# Substitutions in a minibinder against the oxidoreductase YwqN

The target was YwqN, a putative NAD(P)H-dependent, FMN-containing oxidoreductase from the Terrabacteria group. Its site was a largely hydrophobic helical patch, bordered by a strand and by loops carrying basic residues.

Target sequence: MAKNIMVVTGTVRKTGNSVMLANAFVKGARHSGNAIQKVEASNRNFSPFRDKENAWRKGKPSLIEDDFNVLAPYLHVSDVLVLASPVYFGGFSGAIKIFIDNLYAYTVEHRKRNLRFSHAILLAVARDDNPDTFVGITHEFKELCRQLGIEKMDIITVPGVHERGDIDGHEALEKARELGKTIS

Starting binder, 72 residues: MLSLELIKKVRENDGSLEEEKDGKIYYYFLHKKLDSDDEDDHIFVVYDEDGDLIEFYDVDLKTGEQTKVDIN

Here is the predicted structure of the unmutated complex.
């Protein structure tokens, strides 16, 4: 029925093309009655993941004083993971990559409770018109899904969007909105 | 449901508390909801000594209302 959807954006600009694409998706997902947890990773103080003193292997929670500890409980109750990113050097933005690396703690075998994501969505934008610009980010996204046990994937890529707002009026916004409406 | 005393204790300890209970260690966190404009909308979460999430509540600090979130 209704899903809990975590939407992670990772750009230095709140009105950037990847954020606009994410907002179109969110509009559709809310229309279908889903709950949305938005995470603007560039505005969060996430530390790069490290296995602090083997805490996770010793069964202790991470007590790193950063924003990931506030986010972590929401990971456990989310059904859909949405990553909205510009392509930087063929991959995710640094902010999203730090978020992704922090998911490592939830892939280790000794945990009693795994993340429950059943569906993952990549919303990627790039300045370059060449569709090959998405090969790297798409590959990494699929590997992330494999490691988290997520089989249902959707990918929307938008090449050729450079300046803030270039995606305005683009058909991809409607595609993202319609994709969001399919979640139930 | 969570005891109001526990919520108050965690709140007074800057939103986190480690507590030994019946020979087991529990980690409690109280945080503002990430996507709420209402400063009273919080979550209260409990981790066991192995670092696994065992309880998750939506909590309204103004009214005291609690809703247990299904984590199964």
């Amino acid at each position: 029925m209704a899903k809990n959807i975590m939407v992670v954006t990772g750009t230095v600009r709140k009105t950037g093309n990847s954020v606009m694409l994410a907002n179109a998706f969110v509009k559709g997902a809310r229309h279908s009655g889903n709950a949305i947890q938005k995470v603007e990773a560039s505005n969060r103080n996430f530390s790069p993941f490290r296995d602090k003193e083997n805490a996770w292997r010793k069964g202790k929670p991470s007590l790193i004083e950063d924003d990931f500890n506030v986010l972590a409980p929401y990971l456990h109750v989310s059904d859909v993971l949405v990553l909205a990113s510009p392509v930087y050097f063929g991959g995710f933005s640094g902010a999203i990559k730090i978020f992704i690396d922090n998911l490592y703690a939830y892939t280790v075998e000794h945990r009693k409770r795994n993340l429950r994501f059943s569906h993952a969505i990549l919303l990627a934008v790039a300045r370059d018109d060449n569709p090959d610009t998405f090969v790297g980010i798409t590959h990494e996204f699929k590997e992330l899904c494999r490691q988290l046990g997520i089989e249902k994937m959707d990918i929307i890529t938008v090449p050729g969007v450079h300046e803030r707002g270039d995606i305005d009026g683009h058909e991809a916004l409607e595609k993202a909105r319609e994709l969001g409406k399919t979640i139930s | 449901m969570l005891s109001l005393e526990l919520i108050k204790k965690v709140r007074e300890n800057d939103g986190s508390l480690e507590e030994e209970k019946d020979g087991k260690i529990y980690y409690y966190f109280l945080h503002k909801k990430l996507d709420s404009d209402d400063e009273d909308d919080h979550i209260f979460v409990v981790y066991d000594e192995d670092g696994d999430l065992i309880e998750f509540y939506d909590v309204d600090l103004k009214t005291g209302e609690q809703t247990k979130v299904d984590i199964n």

All structures and binding effects here were computed and should not be taken as measurements.

Initially, binder L34, I43, V45 and F56 together covered target V70, L71, P73, Y74 and V77, while binder D48, D50 and D52 formed salt bridges with target K112 or R111. Each mutant was made from, and compared with, the best design so far, called the template. Substitutions came in groups, so their individual roles could only be inferred.

## L34F, I43R and D52V

With L to F at position 34, I to R at 43 and D to V at 52 swapped in, the binder was predicted to be weaker. No reliable pose emerged. Binder I43 had rested on target P73 and Y74, and binder D52 had paired with target R111, so burying a charge and removing a salt bridge were plausible costs.

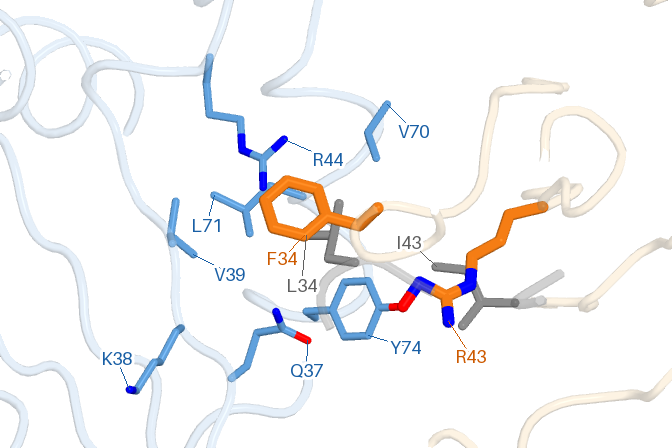
L34F and I43R are shown near target V70, L71 and Y74, with old side chains gray, new ones orange and target residues blue. Throughout, dashed lines are the polar contacts of just the one model drawn; only those that persist from model to model count as bonds in the text.

## L17S, L34I and V45L

L to S at position 17, L to I at 34 and V to L at 45 gave a predicted affinity loss. Binder L17 had made no lasting contact, but L34 had lain against target Q37, V70, L71 and Y74, and binder V45 against target P73. Altered branching may have spoiled that fit, although the mutant's placement was uncertain.

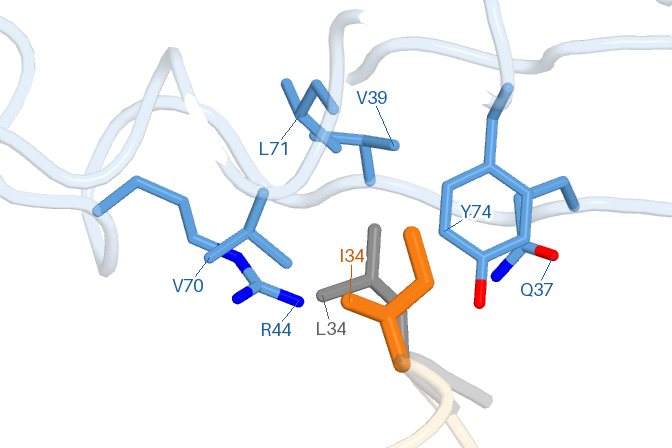
L34I is shown beside target Q37, V70, L71 and Y74.

## Y27V and I43K

The binder bearing Y to V at position 27 and I to K at 43 underperformed the template in the predictions. It had no dependable pose. The binder lost a ring that had touched target P61, and again presented a charge where nonpolar packing against target P73 and Y74 was probably preferable.

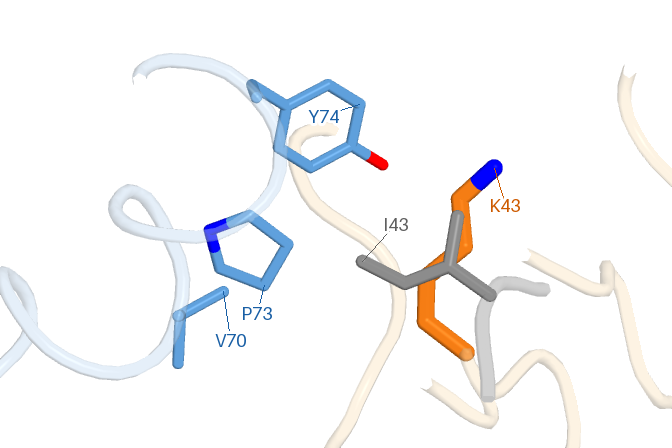
I43K is shown beside target V70, P73 and Y74.

## L53Q, F56S and I71W

The mutant with L to Q at position 53, F to S at 56 and I to W at 71 was modelled to engage less strongly than the template. Binder L53 had touched target H76, and binder F56 had covered target P73, Y74 and V77. Polar replacements probably sacrificed this packing, and tryptophan may have crowded target V77, but the new contacts were unresolved.

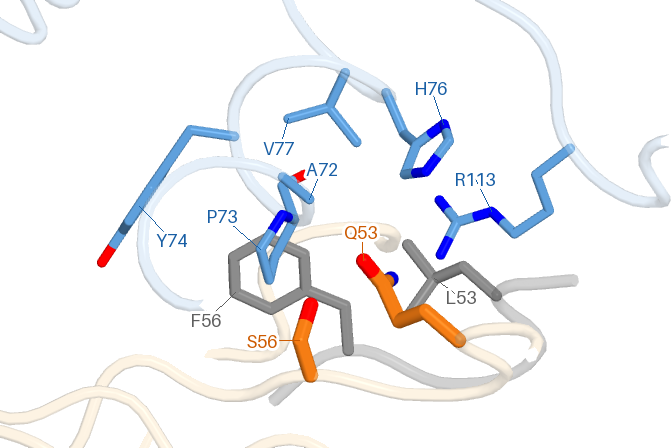
L53Q and F56S are shown near target P73, Y74, H76 and V77.

## S16Y, L34F and D35N

Together, S to Y at position 16, L to F at 34 and D to N at 35 pushed predicted binding upward. Binder Y16 reached target L63, whereas serine had lacked a steady partner. The larger binder F34 still lay on target V70, L71 and Y74, and exchanged Q37 for V39 and R44. Binder N35 kept the hydrogen bond to the target K38 backbone and added bonds to Q37 and R44, consistent with an amide's ability to both donate and accept. This mutant became the template.

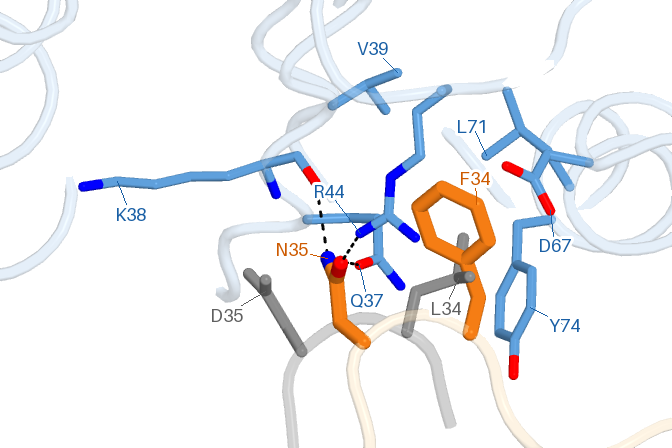
L34F and D35N are shown among target Q37, K38, V39, R44 and Y74.

## H31N and Y47H

H to N at position 31 and Y to H at 47, placed in the template, seemed unfavorable to predicted binding. Binder N31 still touched target V70, but binder H47 lost the tyrosine's packing against target P61, making it the likelier cause.

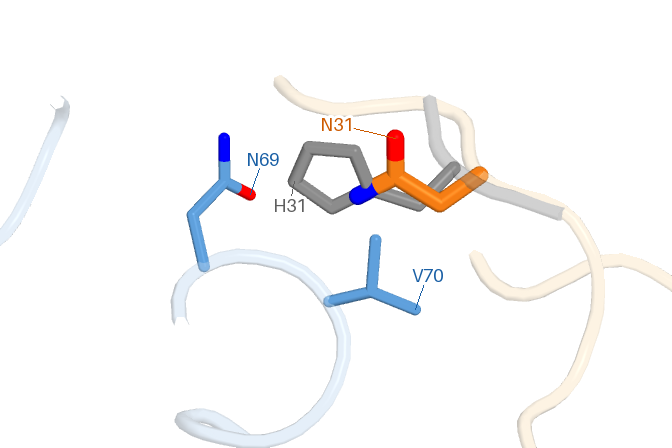
H31N is shown beside target N69 and V70.

## H31L, Y47L and G51N

Swapping in H to L at position 31, Y to L at 47 and G to N at 51 left a far weaker predicted binder. Its position could not be established. The ring against target P61 was gone, and asparagine may have disturbed the flexible glycine backbone that had hydrogen-bonded to target G59 and R111.

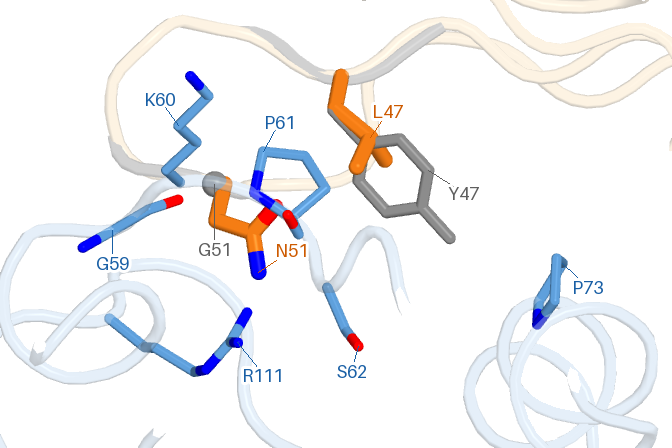
G51N and Y47L are laid onto the template's pose near target G59, P61 and R111.

## Y27I, N35H and I71Y

Y to I at position 27, N to H at 35 and I to Y at 71 led to a loss of computed affinity. No trustworthy pose was found. Binder N35 had bonded to target Q37, K38 and R44, a network histidine might not reproduce. The other substitutions may have disrupted packing against target K60, P61 and V77.

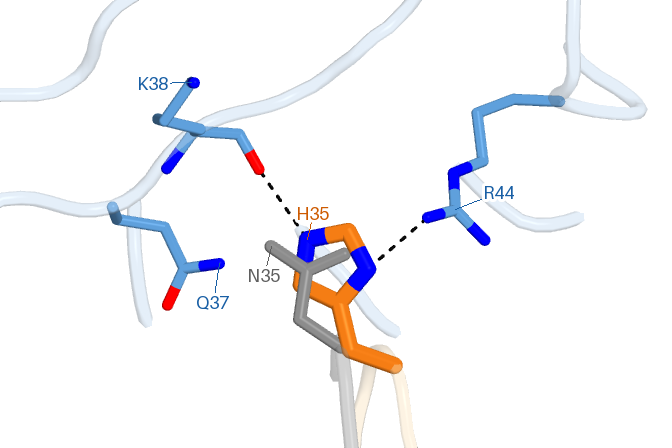
N35H is shown beside target Q37, K38 and R44.

## Y16I, E49Y and G51Q

The binder carrying Y to I at position 16, E to Y at 49 and G to Q at 51 was predicted to underperform the template. Its contacts were uncertain. Binder E49 had only grazed the target, so losing the ring against target L63, or the glycine bonded to target G59, seemed likelier explanations.

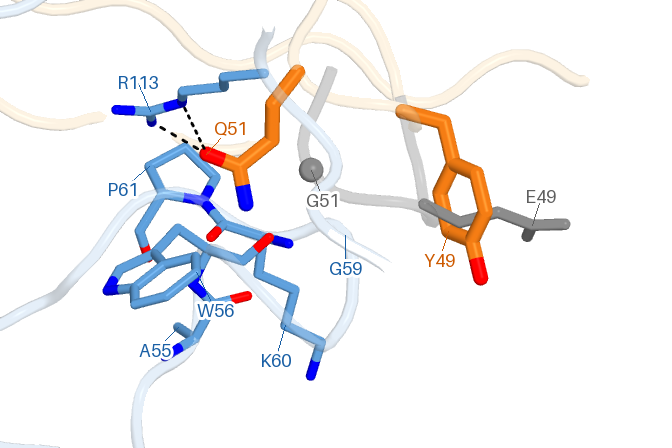
G51Q and E49Y are shown near target W56, G59 and P61.

## F34H, E49R and F56M

With F to H at position 34, E to R at 49 and F to M at 56, modelled engagement was weaker than the template's. Both binder phenylalanines had lain against target Y74 and its neighbors. Polar histidine and flexible methionine may have covered this patch less well, though no clear pose confirmed it.

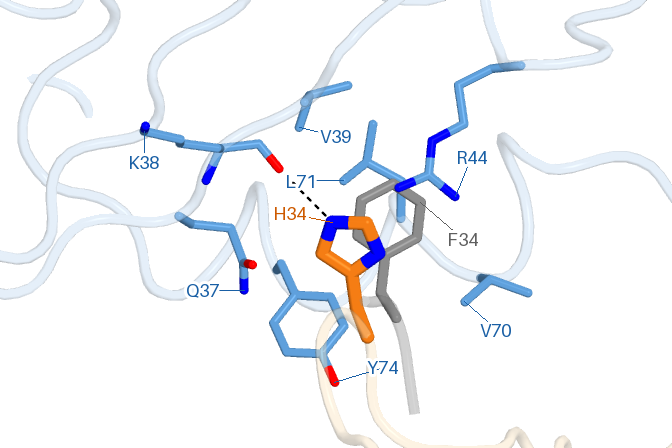
F34H is shown among target V39, R44, L71 and Y74.

## Y27L, F34N and N35Y

Y to L at position 27, F to N at 34 and N to Y at 35 pushed predicted binding downward. The mutant could not be placed reliably. It lacked the ring and neighboring amide that had both met target R44, probably undermining that binder loop's grip.

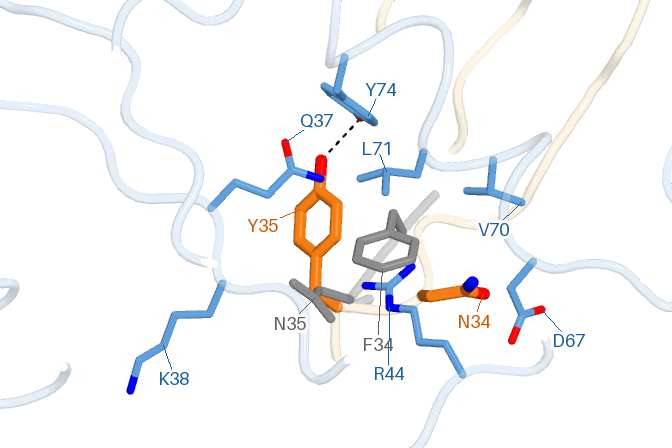
F34N and N35Y are shown near target Q37, R44 and Y74.

## F29Y and I71V

In the template, F to Y at position 29 and I to V at 71 appeared favorable to computed binding. Binder F29 had touched target P61; tyrosine instead met K60 and hydrogen-bonded to the K58 backbone, plausibly through its added hydroxyl. Binder V71 retained target V77 but released R113. Elsewhere, binder E18 gained a salt bridge to target K58. The new polar contacts may have outweighed the losses, and both substitutions were carried forward.

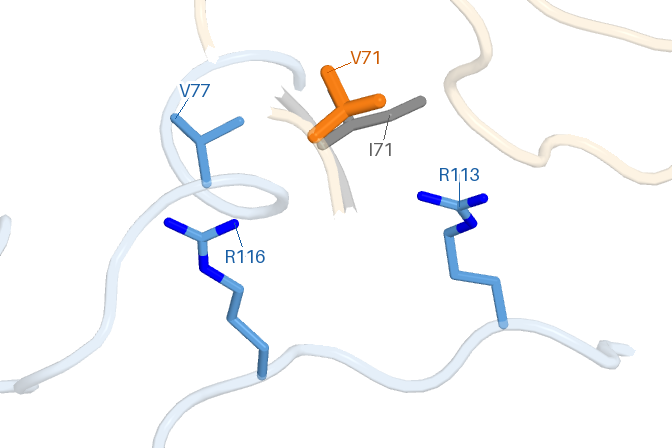
I71V is shown beside target V77, R113 and R116.

## D48Y and D70Q

Once D to Y at position 48 and D to Q at 70 were swapped in, predicted binding was far weaker. Binder D48 had merely brushed target G59, and binder D70 had made a backbone hydrogen bond to target R116. With no dependable mutant pose, these contacts did not explain so large a loss.

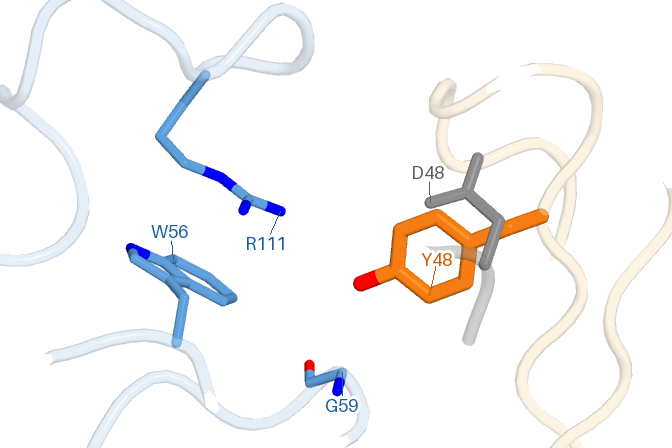
D48Y is laid onto the template's pose near target W56, G59 and R111.

## L53R and V69L

L to R at position 53 and V to L at 69 produced a large predicted affinity loss. Binder L53 had rested on target P73 and H76, and binder V69 on target V77. Arginine probably suited this mostly nonpolar surface poorly, although the new arrangement remained unclear.

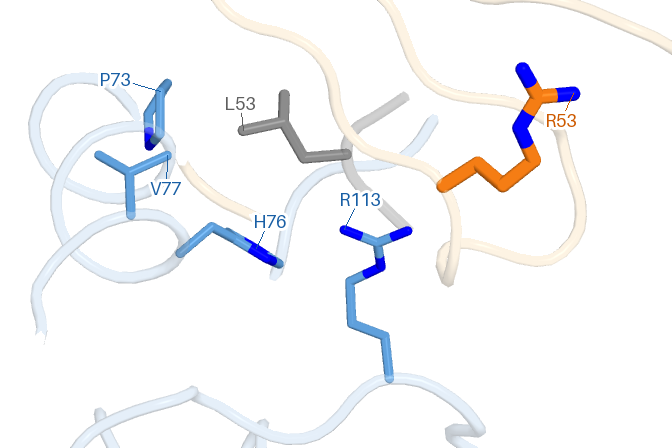
L53R is laid onto the template's pose near target P73, H76 and V77.

## K33M and F56Y

The binder bearing K to M at position 33 and F to Y at 56 fell far below the template in predicted binding. No convincing pose resulted. Binder K33 had scarcely reached target Y74, whereas binder F56 had covered target P73, Y74 and V77, where an added hydroxyl may have lacked room or a partner.

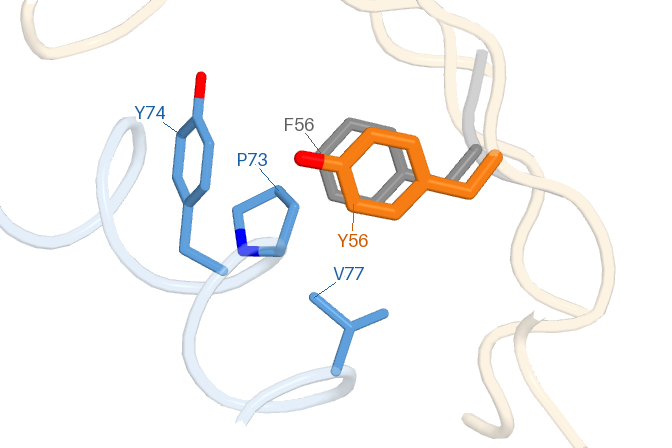
F56Y is shown beside target P73, Y74 and V77.

## F34I, I43V and G51M

The mutant with F to I at position 34, I to V at 43 and G to M at 51 was expected to engage less strongly than the template. Binder I34 lost target V39, R44 and V70, while binder V43 lost target P73 and only skimmed Y74. The smaller side chains apparently underfilled the site, despite new packing of binder M51 against target G59 and P61.

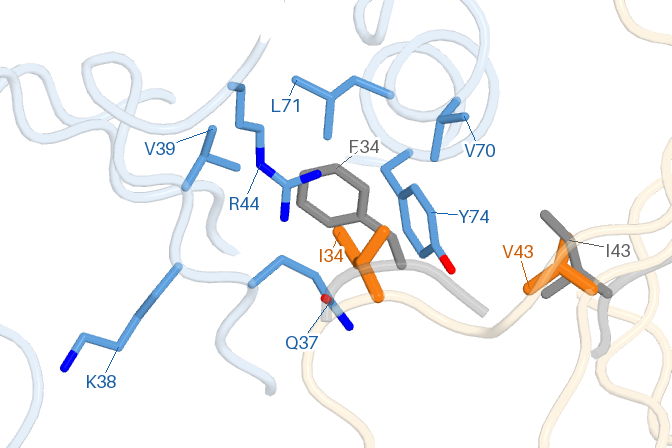
F34I and I43V are shown near target V39, R44, V70 and Y74.

## H31L, K32P and D70V

H to L at position 31, K to P at 32 and D to V at 70 pushed predicted binding sharply upward. The pose shifted. Binder residue 31 left target V70 for W56 and L63, and binder P32 also met target L63, where lysine had made no stable contact. The backbone hydrogen bond of binder residue 70 moved from target R116 to N4.

Contacts with target K58 were lost, but binder Y29 reached target W56 and binder D14 paired with target K60. A new hydrophobic cluster plausibly contributed, although L31 had also appeared in a mutant predicted to be far weaker. This design became the template.

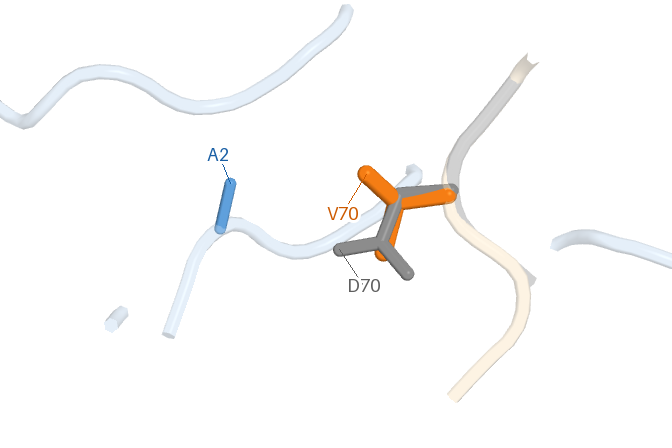
D70V is shown near target A2, with the old binder laid onto the new pose.

## Y16Q, Y29L and F34L

Y to Q at position 16, Y to L at 29 and F to L at 34 appeared highly unfavorable to predicted binding. Binder Q16 lost target K60, binder L29 lost target W56, P61 and R113, and binder L34 kept only target Y74 while regaining Q37. Removing the broad aromatic surfaces probably loosened the interface, and the template was retained.

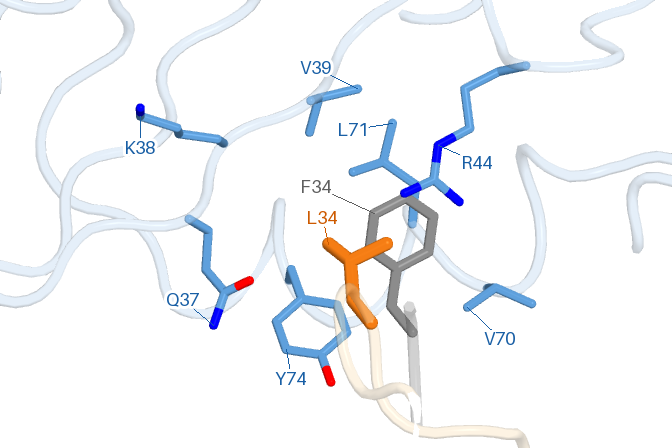
F34L is shown among target Q37, V39, R44 and Y74.

## The resulting design

The best design, predicted to bind far better than the start, carried S16Y, F29Y, H31L, K32P, L34F, D35N, D70V and I71V.

Final sequence: MLSLELIKKVRENDGYLEEEKDGKIYYYYLLPKFNSDDEDDHIFVVYDEDGDLIEFYDVDLKTGEQTKVVVN

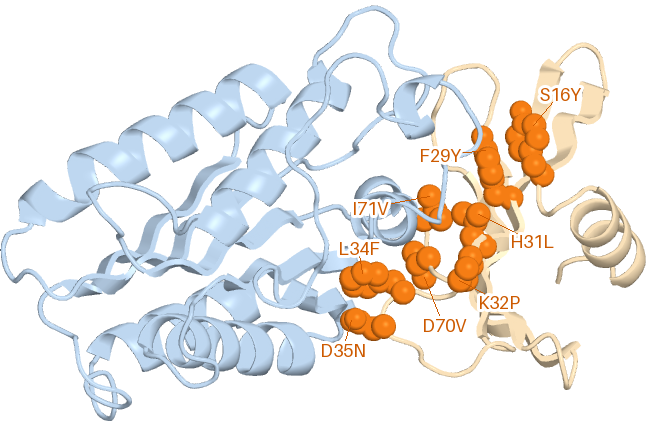
The final complex shows the target in pale blue, the binder in pale orange and the substituted side chains as orange spheres.

The predictions favored hydrophobic cover over target V70 to V77, supplied by binder F34, I43, V45, L53 and F56. Beside it, they favored an amide at binder position 35, bonding to target K38 and R44. Around target W56, L63 and R113, they favored nonpolar binder L31 and P32 together with Y29 and Y47, tyrosines that both packed and hydrogen-bonded. Binder G51 suited a loop whose backbone bonded to target N114.

Although no substitution was tested alone, the predictions argued against positive charge at binder positions 43 and 53, a side chain at 51, and replacing the tyrosines at 16, 27, 29 and 47 or the phenylalanines at 34 and 56.